User: The target is a MAP kinase-specific phosphatase from Nematocera, possibly just one domain. Where does this 64-residue minibinder sit on it?

Target: MVTYLDGSRKIFRHGLEIDAPPRLGFIVDTSPDQVPACIVRDFLYLGSQDCVRRSVIRKYGVTHVLSVGIEMPPLDEDDEADEDCKIEGKFIECLDLPETRLDDVLVVSNAFIDSCRKEGGRVLVHCNAGVSRSPSIVIGYLMQRCDQSFLQAFGTVKTKRPCVQPNAGFFQQLKQMQT

Starting binder: MKGMTLKEQKKELLKLIKELKEKGLEYKIYEDNVKELEALYKDDEKVQKRRFRNLYIAVKKRLN

Predicted complex (target, then binder):
Amino acid sequence: MVTYLDGSRKIFRHGLEIDAPPRLGFIVDTSPDQVPACIVRDFLYLGSQDCVRRSVIRKYGVTHVLSVGIEMPPLDEDDEADEDCKIEGKFIECLDLPETRLDDVLVVSNAFIDSCRKEGGRVLVHCNAGVSRSPSIVIGYLMQRCDQSFLQAFGTVKTKRPCVQPNAGFFQQLKQMQT
Amino acid sequence: MKGMTLKEQKKELLKLIKELKEKGLEYKIYEDNVKELEALYKDDEKVQKRRFRNLYIAVKKRLN
């Protein structure tokens, strides 16, 4: 069993990382979730809607925003000092339900993320809470476009953003993509 | 939504989401997002208010 700095615990069985029960599973950190996780350096970032702000966009050089299941939030006037930041955005409807089909969503999301890669841009992938929908999209991209196994992709994302927990249906769909 | 309590904000937001349903537009993602925000930020009213305002703006845009 491995205990991470955020207090999360993992166990490893047959090469698969499995979450141990949380010590205080009902306590939520109320600090603002404004720092995106860097999944692929200089390219792929993951977070909640709170990461989608002009200050974050400028700090990390974000050029593309992929919004999964909730729209990109309004960028307020306090960030207008840098009007040369043009953001290409994409919204994908995606319910956070076990029966939601990821394969159709991934066709669209992979294409958008790849268009960012071809332009040398930096994409921030987010949903409402950054826990299930957007992490699943990022894991799927790493598996289908970056030749990572499920273990590699899930492990990378979970290490960079410890609160990640795809719903049970998303977890199974991603695991089953490994052939 | 300035000056509203969290309860009032939720009521107005759910009212707008109901308008999406009545117009046959996608609405379930917003209902689920409200529930998710309440669960994650139940102890942080300031964050919940901000996120409810963001949802309200998104739903208003969808209705227009």
């Amino acid at each position: 069993m491995v205990t991470y700095l955020d207090g999360s615990r993992k166990i490893f069985r047959h090469g698969l990382e499995i979450d141990a029960p949380p010590r205080l599973g009902f306590i939520v950190d109320t600090s603002p979730d404004q720092v995106p996780a860097c999944i692929v350096r200089d390219f792929l970032y993951l977070g909640s809607q709170d990461c989608v702000r002009r200050s974050v966009i400028r700090k990390y050089g974000v050029t593309h925003v992929l919004s999964v299941g909730i729209e990109m939030p309004p960028l307020d006037e306090d960030d207008e000092a840098d009007e040369d930041c043009k953001i290409e955005g994409k919204f994908i409807e995606c319910l956070d339900l076990p029966e939601t089909r990821l394969d159709d969503v991934l066709v669209v999301s992979n294409a958008f993320i790849d268009s960012c890669r071809k332009e040398g841009g930096r994409v921030l992938v987010h949903c409402n809470a950054g826990v299930s929908r957007s992490p699943s999209i990022v894991i799927g991209y790493l598996m289908q476009r970056c030749d990572q196994s499920f273990l590699q992709a899930f492990g990378t994302v979970k290490t960079k953003r410890p609160c990640v927990q795809p719903n049970a249906g998303f977890f199974q769909q991603l695991k089953q993509m490994q052939t | 939504m300035k000056g509203m309590t969290l309860k009032e904000q939720k009521k107005e937001l759910l009212k707008l989401i109901k308008e999406l349903k009545e117009k046959g537009l996608e609405y379930k993602i917003y209902e689920d997002n409200v529930k998710e925000l309440e669960a994650l930020y139940k102890d942080d009213e300031k964050v919940q208010k901000r996120r409810f305002r963001n949802l309200y703006i998104a739903v208003k845009k969808r209705l227009n």

Advisor: On a site made largely of loops, including the target's Gly69 to Pro74, Glu93 to Asp96, Asn128 and Ala129, with Gln49, Asp50 and Arg133 on helices. Every structure and binding effect described here is computed, not measured.

User: Call the best design so far the reference. The first mutant has histidine in place of Ile29, which rests on target Leu95, and isoleucine in place of Tyr30, which hydrogen-bonds to target Glu71. Should it keep, gain or lose binding?

Advisor: It is predicted to lose a great deal, and has no reliable placement. Isoleucine cannot make tyrosine's hydrogen bond and histidine is more polar than isoleucine, so either mutation could be responsible.

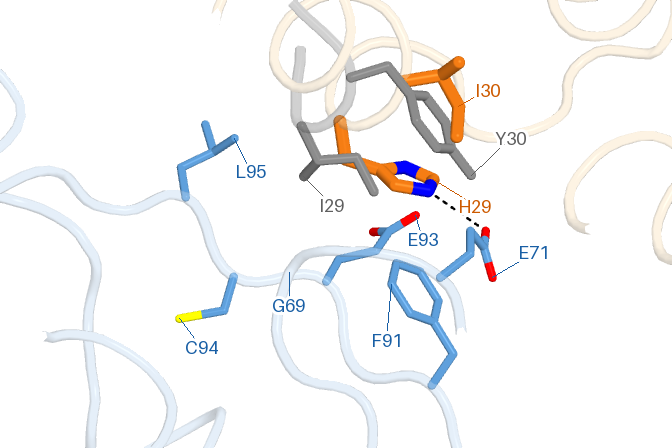
Histidine and isoleucine in place of Ile29 and Tyr30 near target Glu71 and Leu95, with old side chains gray, new ones orange and target residues blue. Dashes in these pictures mark polar contacts in a single prediction; only those that persist from model to model count as bonds in the text.

User: Lys28 also touches target Leu95. Would tyrosine in place of Lys28, with arginine in place of Tyr30, be preferred over the reference?

Advisor: No, the reference is predicted to bind far better. The mutant's position is uncertain. Arginine could in principle pair with target Glu71, but may pack less well than the ring.

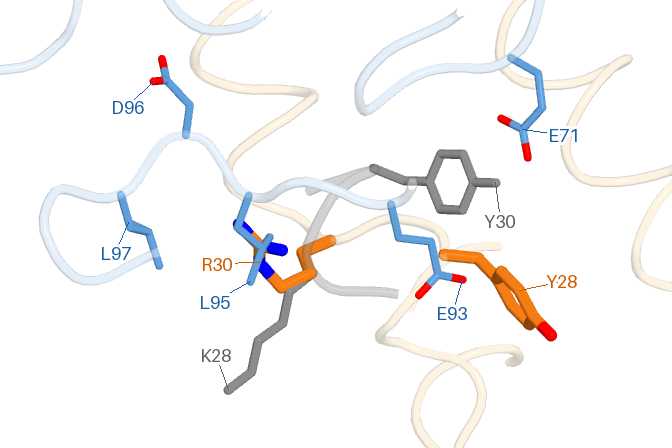
Tyrosine and arginine in place of Lys28 and Tyr30, overlaid on the reference pose near target Glu71 and Leu95.

User: Leu40 lies against target Ala129, and Leu55 against target Ile70. With methionine in place of Leu40 and proline in place of Leu55, would binding suffer?

Advisor: Yes, predicted binding suffers badly, and no dependable complex emerges. Proline probably disrupts the binder's third helix, though its effect is not isolated.

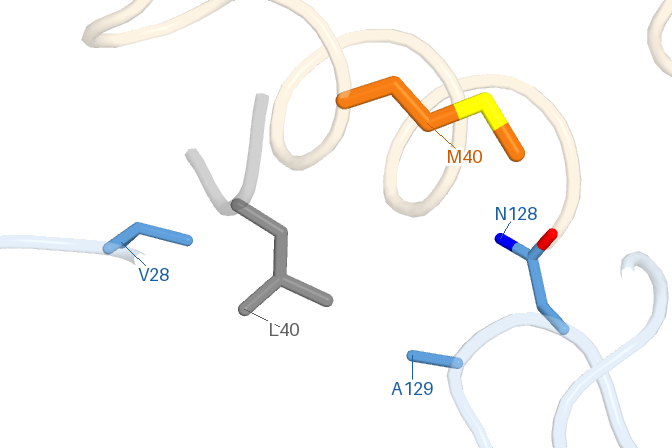
Methionine in place of Leu40, overlaid near target Asn128 and Ala129.

User: Asp32 grazes target Leu95 and Leu97, while Glu36 hydrogen-bonds to target Asn128 and forms a salt bridge with Arg133. Rate threonine in place of both Asp32 and Glu36.

Advisor: Very harmful, by prediction, with the contacts unresolved. Threonine is short and uncharged, so the bridge presumably goes, and its branching suits helices poorly.

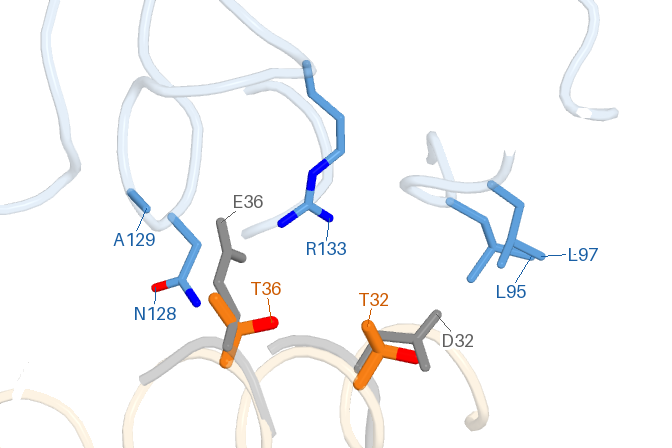
Threonines in place of Asp32 and Glu36, overlaid near target Leu95, Asn128 and Arg133.

User: Arg50 pairs with target Asp50, close to the target's positive Arg53. With lysine in place of Arg50, would the binder hold on more firmly?

Advisor: No, far less firmly in the prediction, which finds no convincing pose. The charge is unchanged, so arginine's reach or its broad hydrogen-bonding tip may matter.

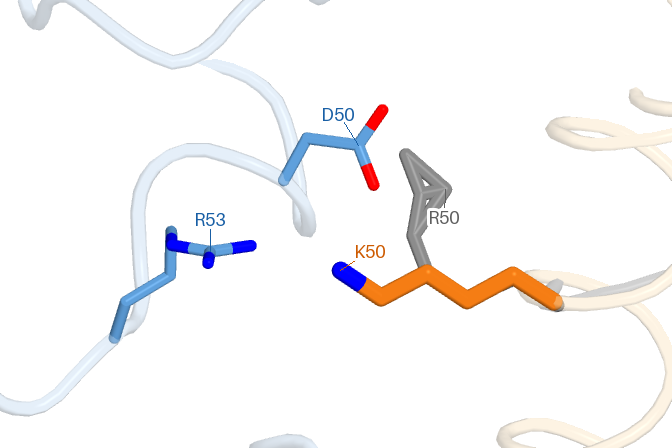
Lysine in place of Arg50, overlaid near target Asp50 and Arg53.

User: Arg51 bridges to target Asp50 and hydrogen-bonds to target Gln49 and Asn128. What is the expected effect of proline in place of Arg51, plus aspartate in place of Leu55?

Advisor: It is expected to diminish binding sharply, leaving no trustworthy placement. Proline likely removes those bonds and strains the helix, while aspartate would put a charge against the target's nonpolar Ile70.

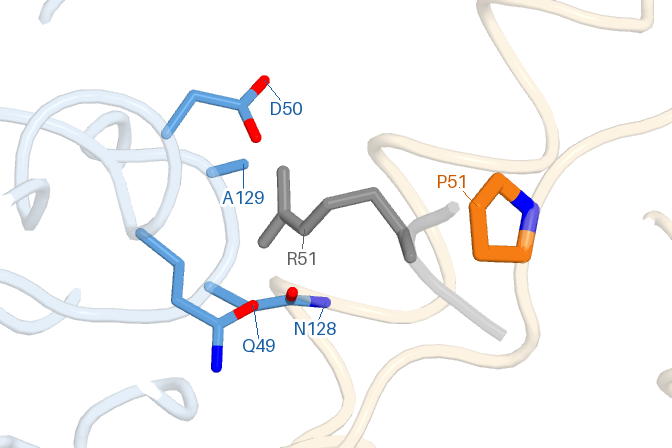
Proline in place of Arg51, overlaid near target Gln49, Asp50 and Asn128.

User: Glu26 sits against target Glu93, and Leu40 against target Ala129. Does isoleucine in place of Glu26, with tyrosine in place of Leu40, keep, gain or lose binding?

Advisor: It is predicted to gain, and this mutant becomes the reference. Ile26 still touches target Glu93, and Tyr40 reaches target Val131 as well as Ala129. Relief of charge repulsion, broader packing or both could explain it.

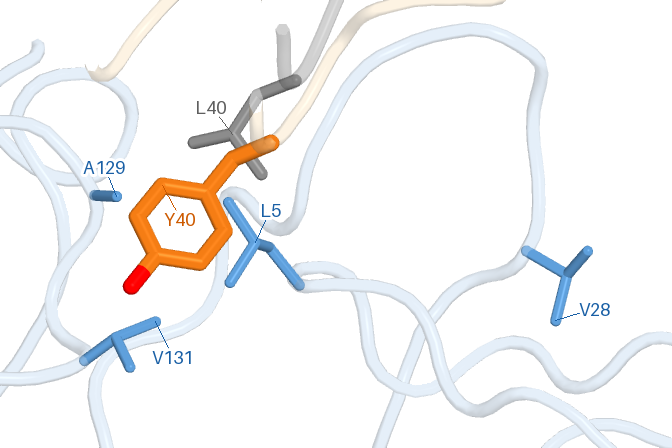
Tyrosine in place of Leu40, near target Ala129 and Val131.

User: Leu37 leans on target Asn128, while Asn54 hydrogen-bonds to target Gln49 and touches Pro74. Would isoleucine in place of Leu37, with glutamate in place of Asn54, be preferred?

Advisor: No, the reference is modelled to bind far better. The mutant cannot be placed confidently. Glutamate's length and charge may fit poorly beside target Gln49.

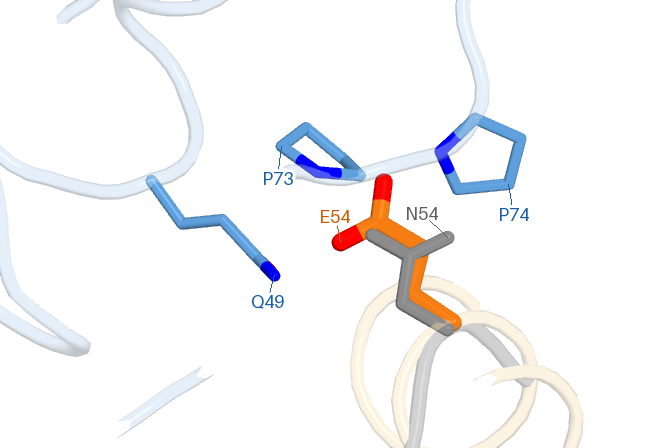
Glutamate in place of Asn54, overlaid near target Gln49, Pro73 and Pro74.

User: Tyr40 covers target Ala129 and Val131, and Arg51 links target Asp50 and Asn128. Would binding suffer with phenylalanine in place of Tyr40 and asparagine in place of Arg51?

Advisor: Yes, severely, by prediction. The binder docks differently, with Phe40 on target Gln49, Ile70 and Asn128, and Asn51 on target Leu95. Losing arginine's anchoring bonds plausibly allows the shift.

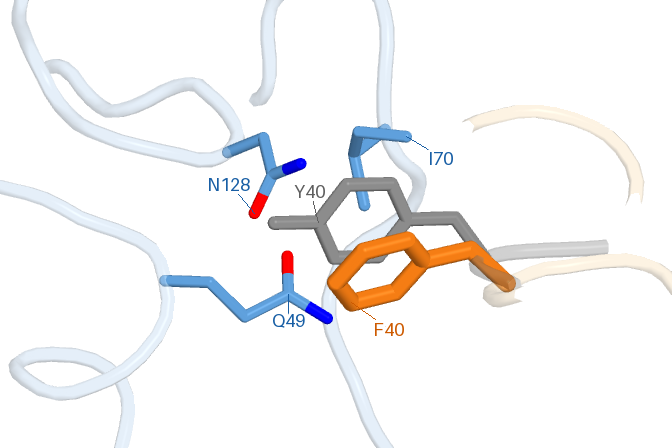
Phenylalanine in place of Tyr40 near target Gln49, Ile70 and Asn128, with the reference overlaid on the mutant's pose.

User: Tyr41 only brushes target Ser48, Asn128 and Ala129, and Asn54 bonds to target Gln49. Rate isoleucine in place of Tyr41, with phenylalanine in place of Asn54.

Advisor: Most likely very harmful to modelled binding, with no clear pose. Phenylalanine lacks asparagine's hydrogen-bonding groups and may crowd the site, though isoleucine could contribute too.

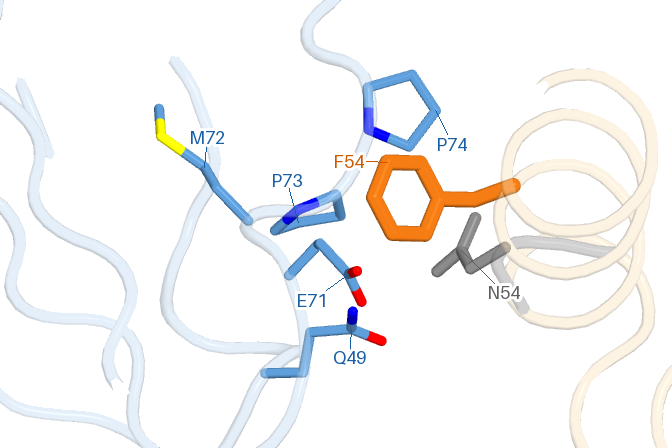
Phenylalanine in place of Asn54, overlaid near target Gln49, Pro73 and Pro74.

User: Tyr30 both packs against and bonds to target Glu71. Would arginine in place of Tyr30, on its own, give a firmer hold?

Advisor: No, the predicted hold is far weaker and the placement unreliable. This isolates the mutation, suggesting that a complementary charge cannot stand in for tyrosine's ring and hydroxyl.

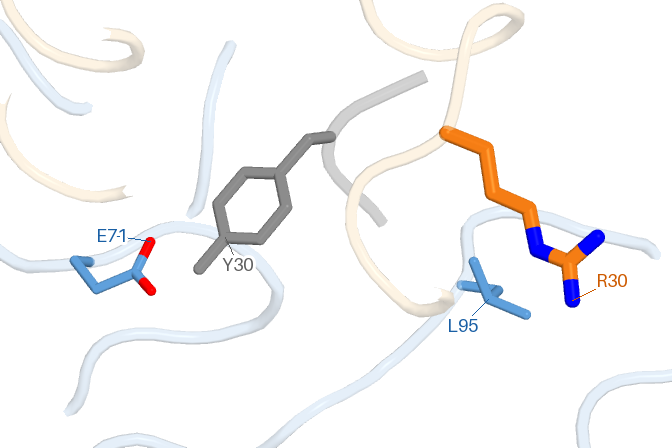
Arginine in place of Tyr30, overlaid near target Glu71 and Leu95.

User: Asn33 hydrogen-bonds to target Gly69, Asn128 and Arg133, and Tyr40 rests on target Ala129 and Val131. What is expected from methionine in place of both Asn33 and Tyr40?

Advisor: Greatly diminished binding is expected, and the contacts are undetermined. Methionine probably cannot replace asparagine's side-chain bonds, and losing the ring may add to the cost.

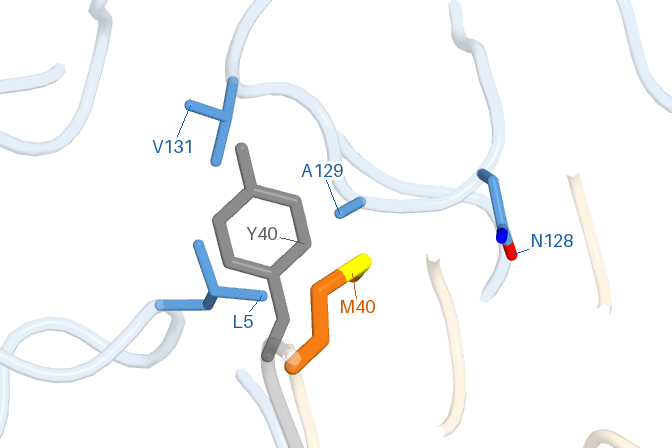
Methionine in place of Tyr40, overlaid near target Ala129 and Val131.

User: Arg50 and Arg51 both pair with target Asp50. Does asparagine in place of Arg50, with tyrosine in place of Arg51, keep, gain or lose binding?

Advisor: It is predicted to lose heavily, without a credible pose. Neither replacement is positive, so both salt bridges presumably vanish.

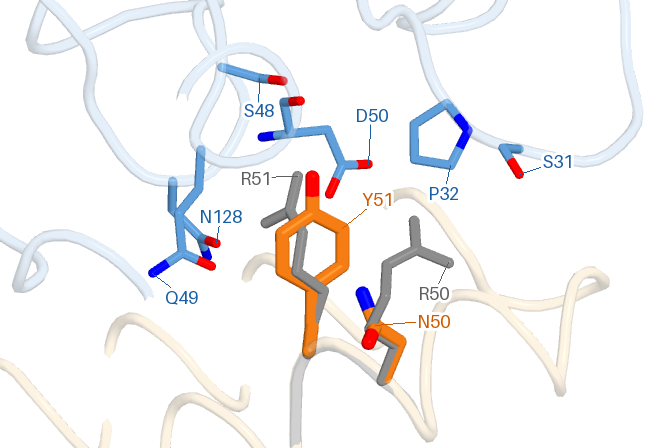
Asparagine and tyrosine in place of Arg50 and Arg51, overlaid near target Gln49, Asp50 and Asn128.

User: Asn33 bonds to the backbone of target Gly69, and Arg51 to that of target Asn128. Would glutamate in place of Asn33, with phenylalanine in place of Arg51, be preferred?

Advisor: No, computed binding is far better for the reference. The mutant's arrangement is unclear, but neither new side chain normally donates hydrogen bonds, which may explain it.

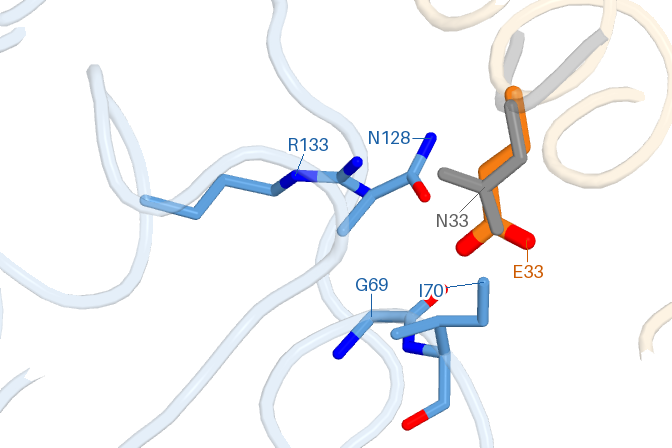
Glutamate in place of Asn33, overlaid near target Gly69, Asn128 and Arg133.

User: Leu37 touches target Asn128, and Ile57 touches target Pro74. Would binding suffer with isoleucine in place of Leu37 and tyrosine in place of Ile57?

Advisor: No, predicted binding improves, and both mutations join the reference. Tyr57 lies on target Pro74, while Ile37 only skims target Ile70 and Asn128. Ile29 gains packing on target Gly69 and Glu93, and Asn54 on target Gln49. However, Asn33 loses its bonds to target Asn128 and Arg133, and Tyr40 leaves target Val131.

Aromatic rings stack well on proline, a plausible but unisolated cause. Since Ile37 is tolerated here, Glu54 looks the likelier culprit in their earlier pairing.

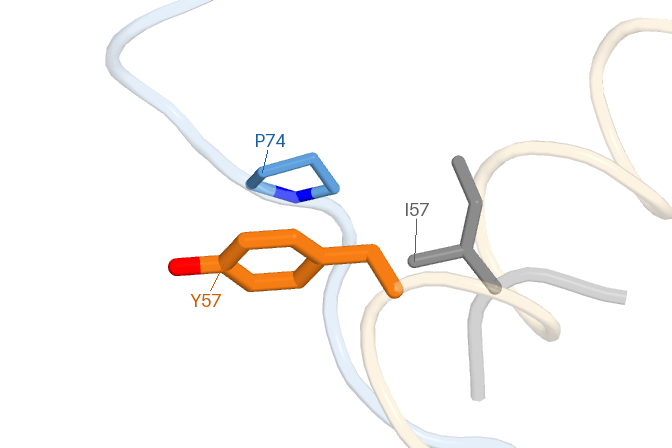
Tyrosine in place of Ile57, beside target Pro74.

User: Ala58 touches target Glu71. Rate threonine in place of Ala58.

Advisor: Beneficial, by prediction, so it is carried forward. Thr58 still touches target Glu71. Target Asn128 gains packing from Tyr40 and a hydrogen bond from Tyr41, while Ile29 leaves target Gly69 and Leu95. The binder may settle a little differently, as the local contact alone does not explain the gain.

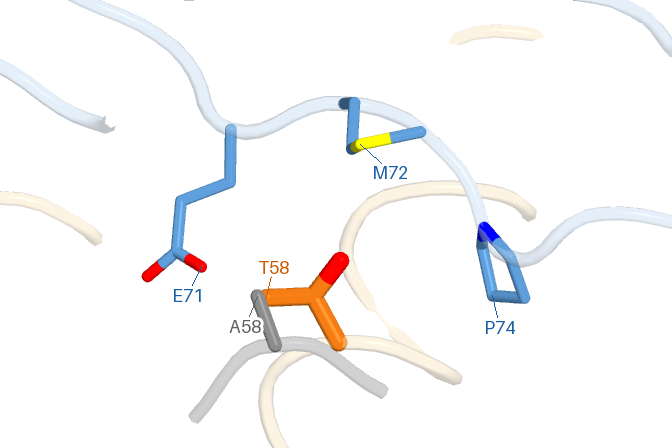
Threonine in place of Ala58, near target Glu71, Met72 and Pro74.

User: Which design is best overall?

Advisor: The one carrying Ile26, Ile37, Tyr40, Tyr57 and Thr58. It ranks far above the start, with a confidently predicted interface.

Its sequence: MKGMTLKEQKKELLKLIKELKEKGLIYKIYEDNVKEIEAYYKDDEKVQKRRFRNLYYTVKKRLN

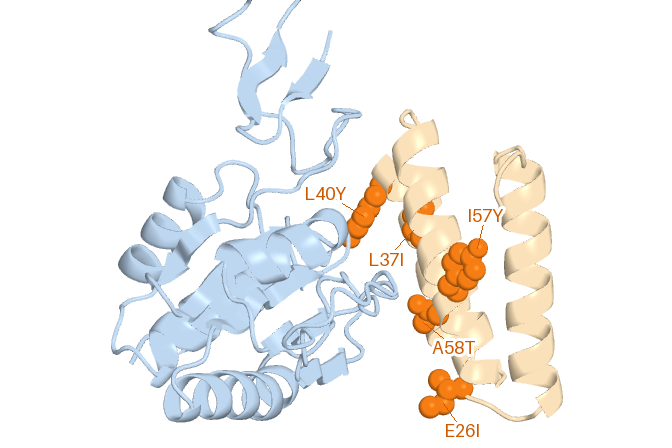
The whole final complex, with the target pale blue, the binder pale orange and side chains that differ from the start as orange spheres.

User: What does this target want from a binder?

Advisor: The predictions favor a polar core: Arg50 and Arg51 on target Asp50, Glu36 on target Arg133 and Asn128, and the compact amides Asn33 and Asn54 on target Gly69 and Gln49. Around it they favor tyrosines, with Tyr30 on target Glu71, Tyr40 on target Phe26, Asp96 and Ala129, Tyr41 on target Asn128, and Tyr57 on target Pro74. Thr58 and Arg62 also meet target Glu71, and an uncharged binder residue 26 appears to suit target Glu93.

They disfavor prolines in the third helix, stripping the core's hydrogen bonds, arginine in place of Tyr30, and even lysine in place of Arg50. Only binder positions 30, 50 and 58 are mutated alone, so the other preferences are inferred from paired mutations and modelled contacts.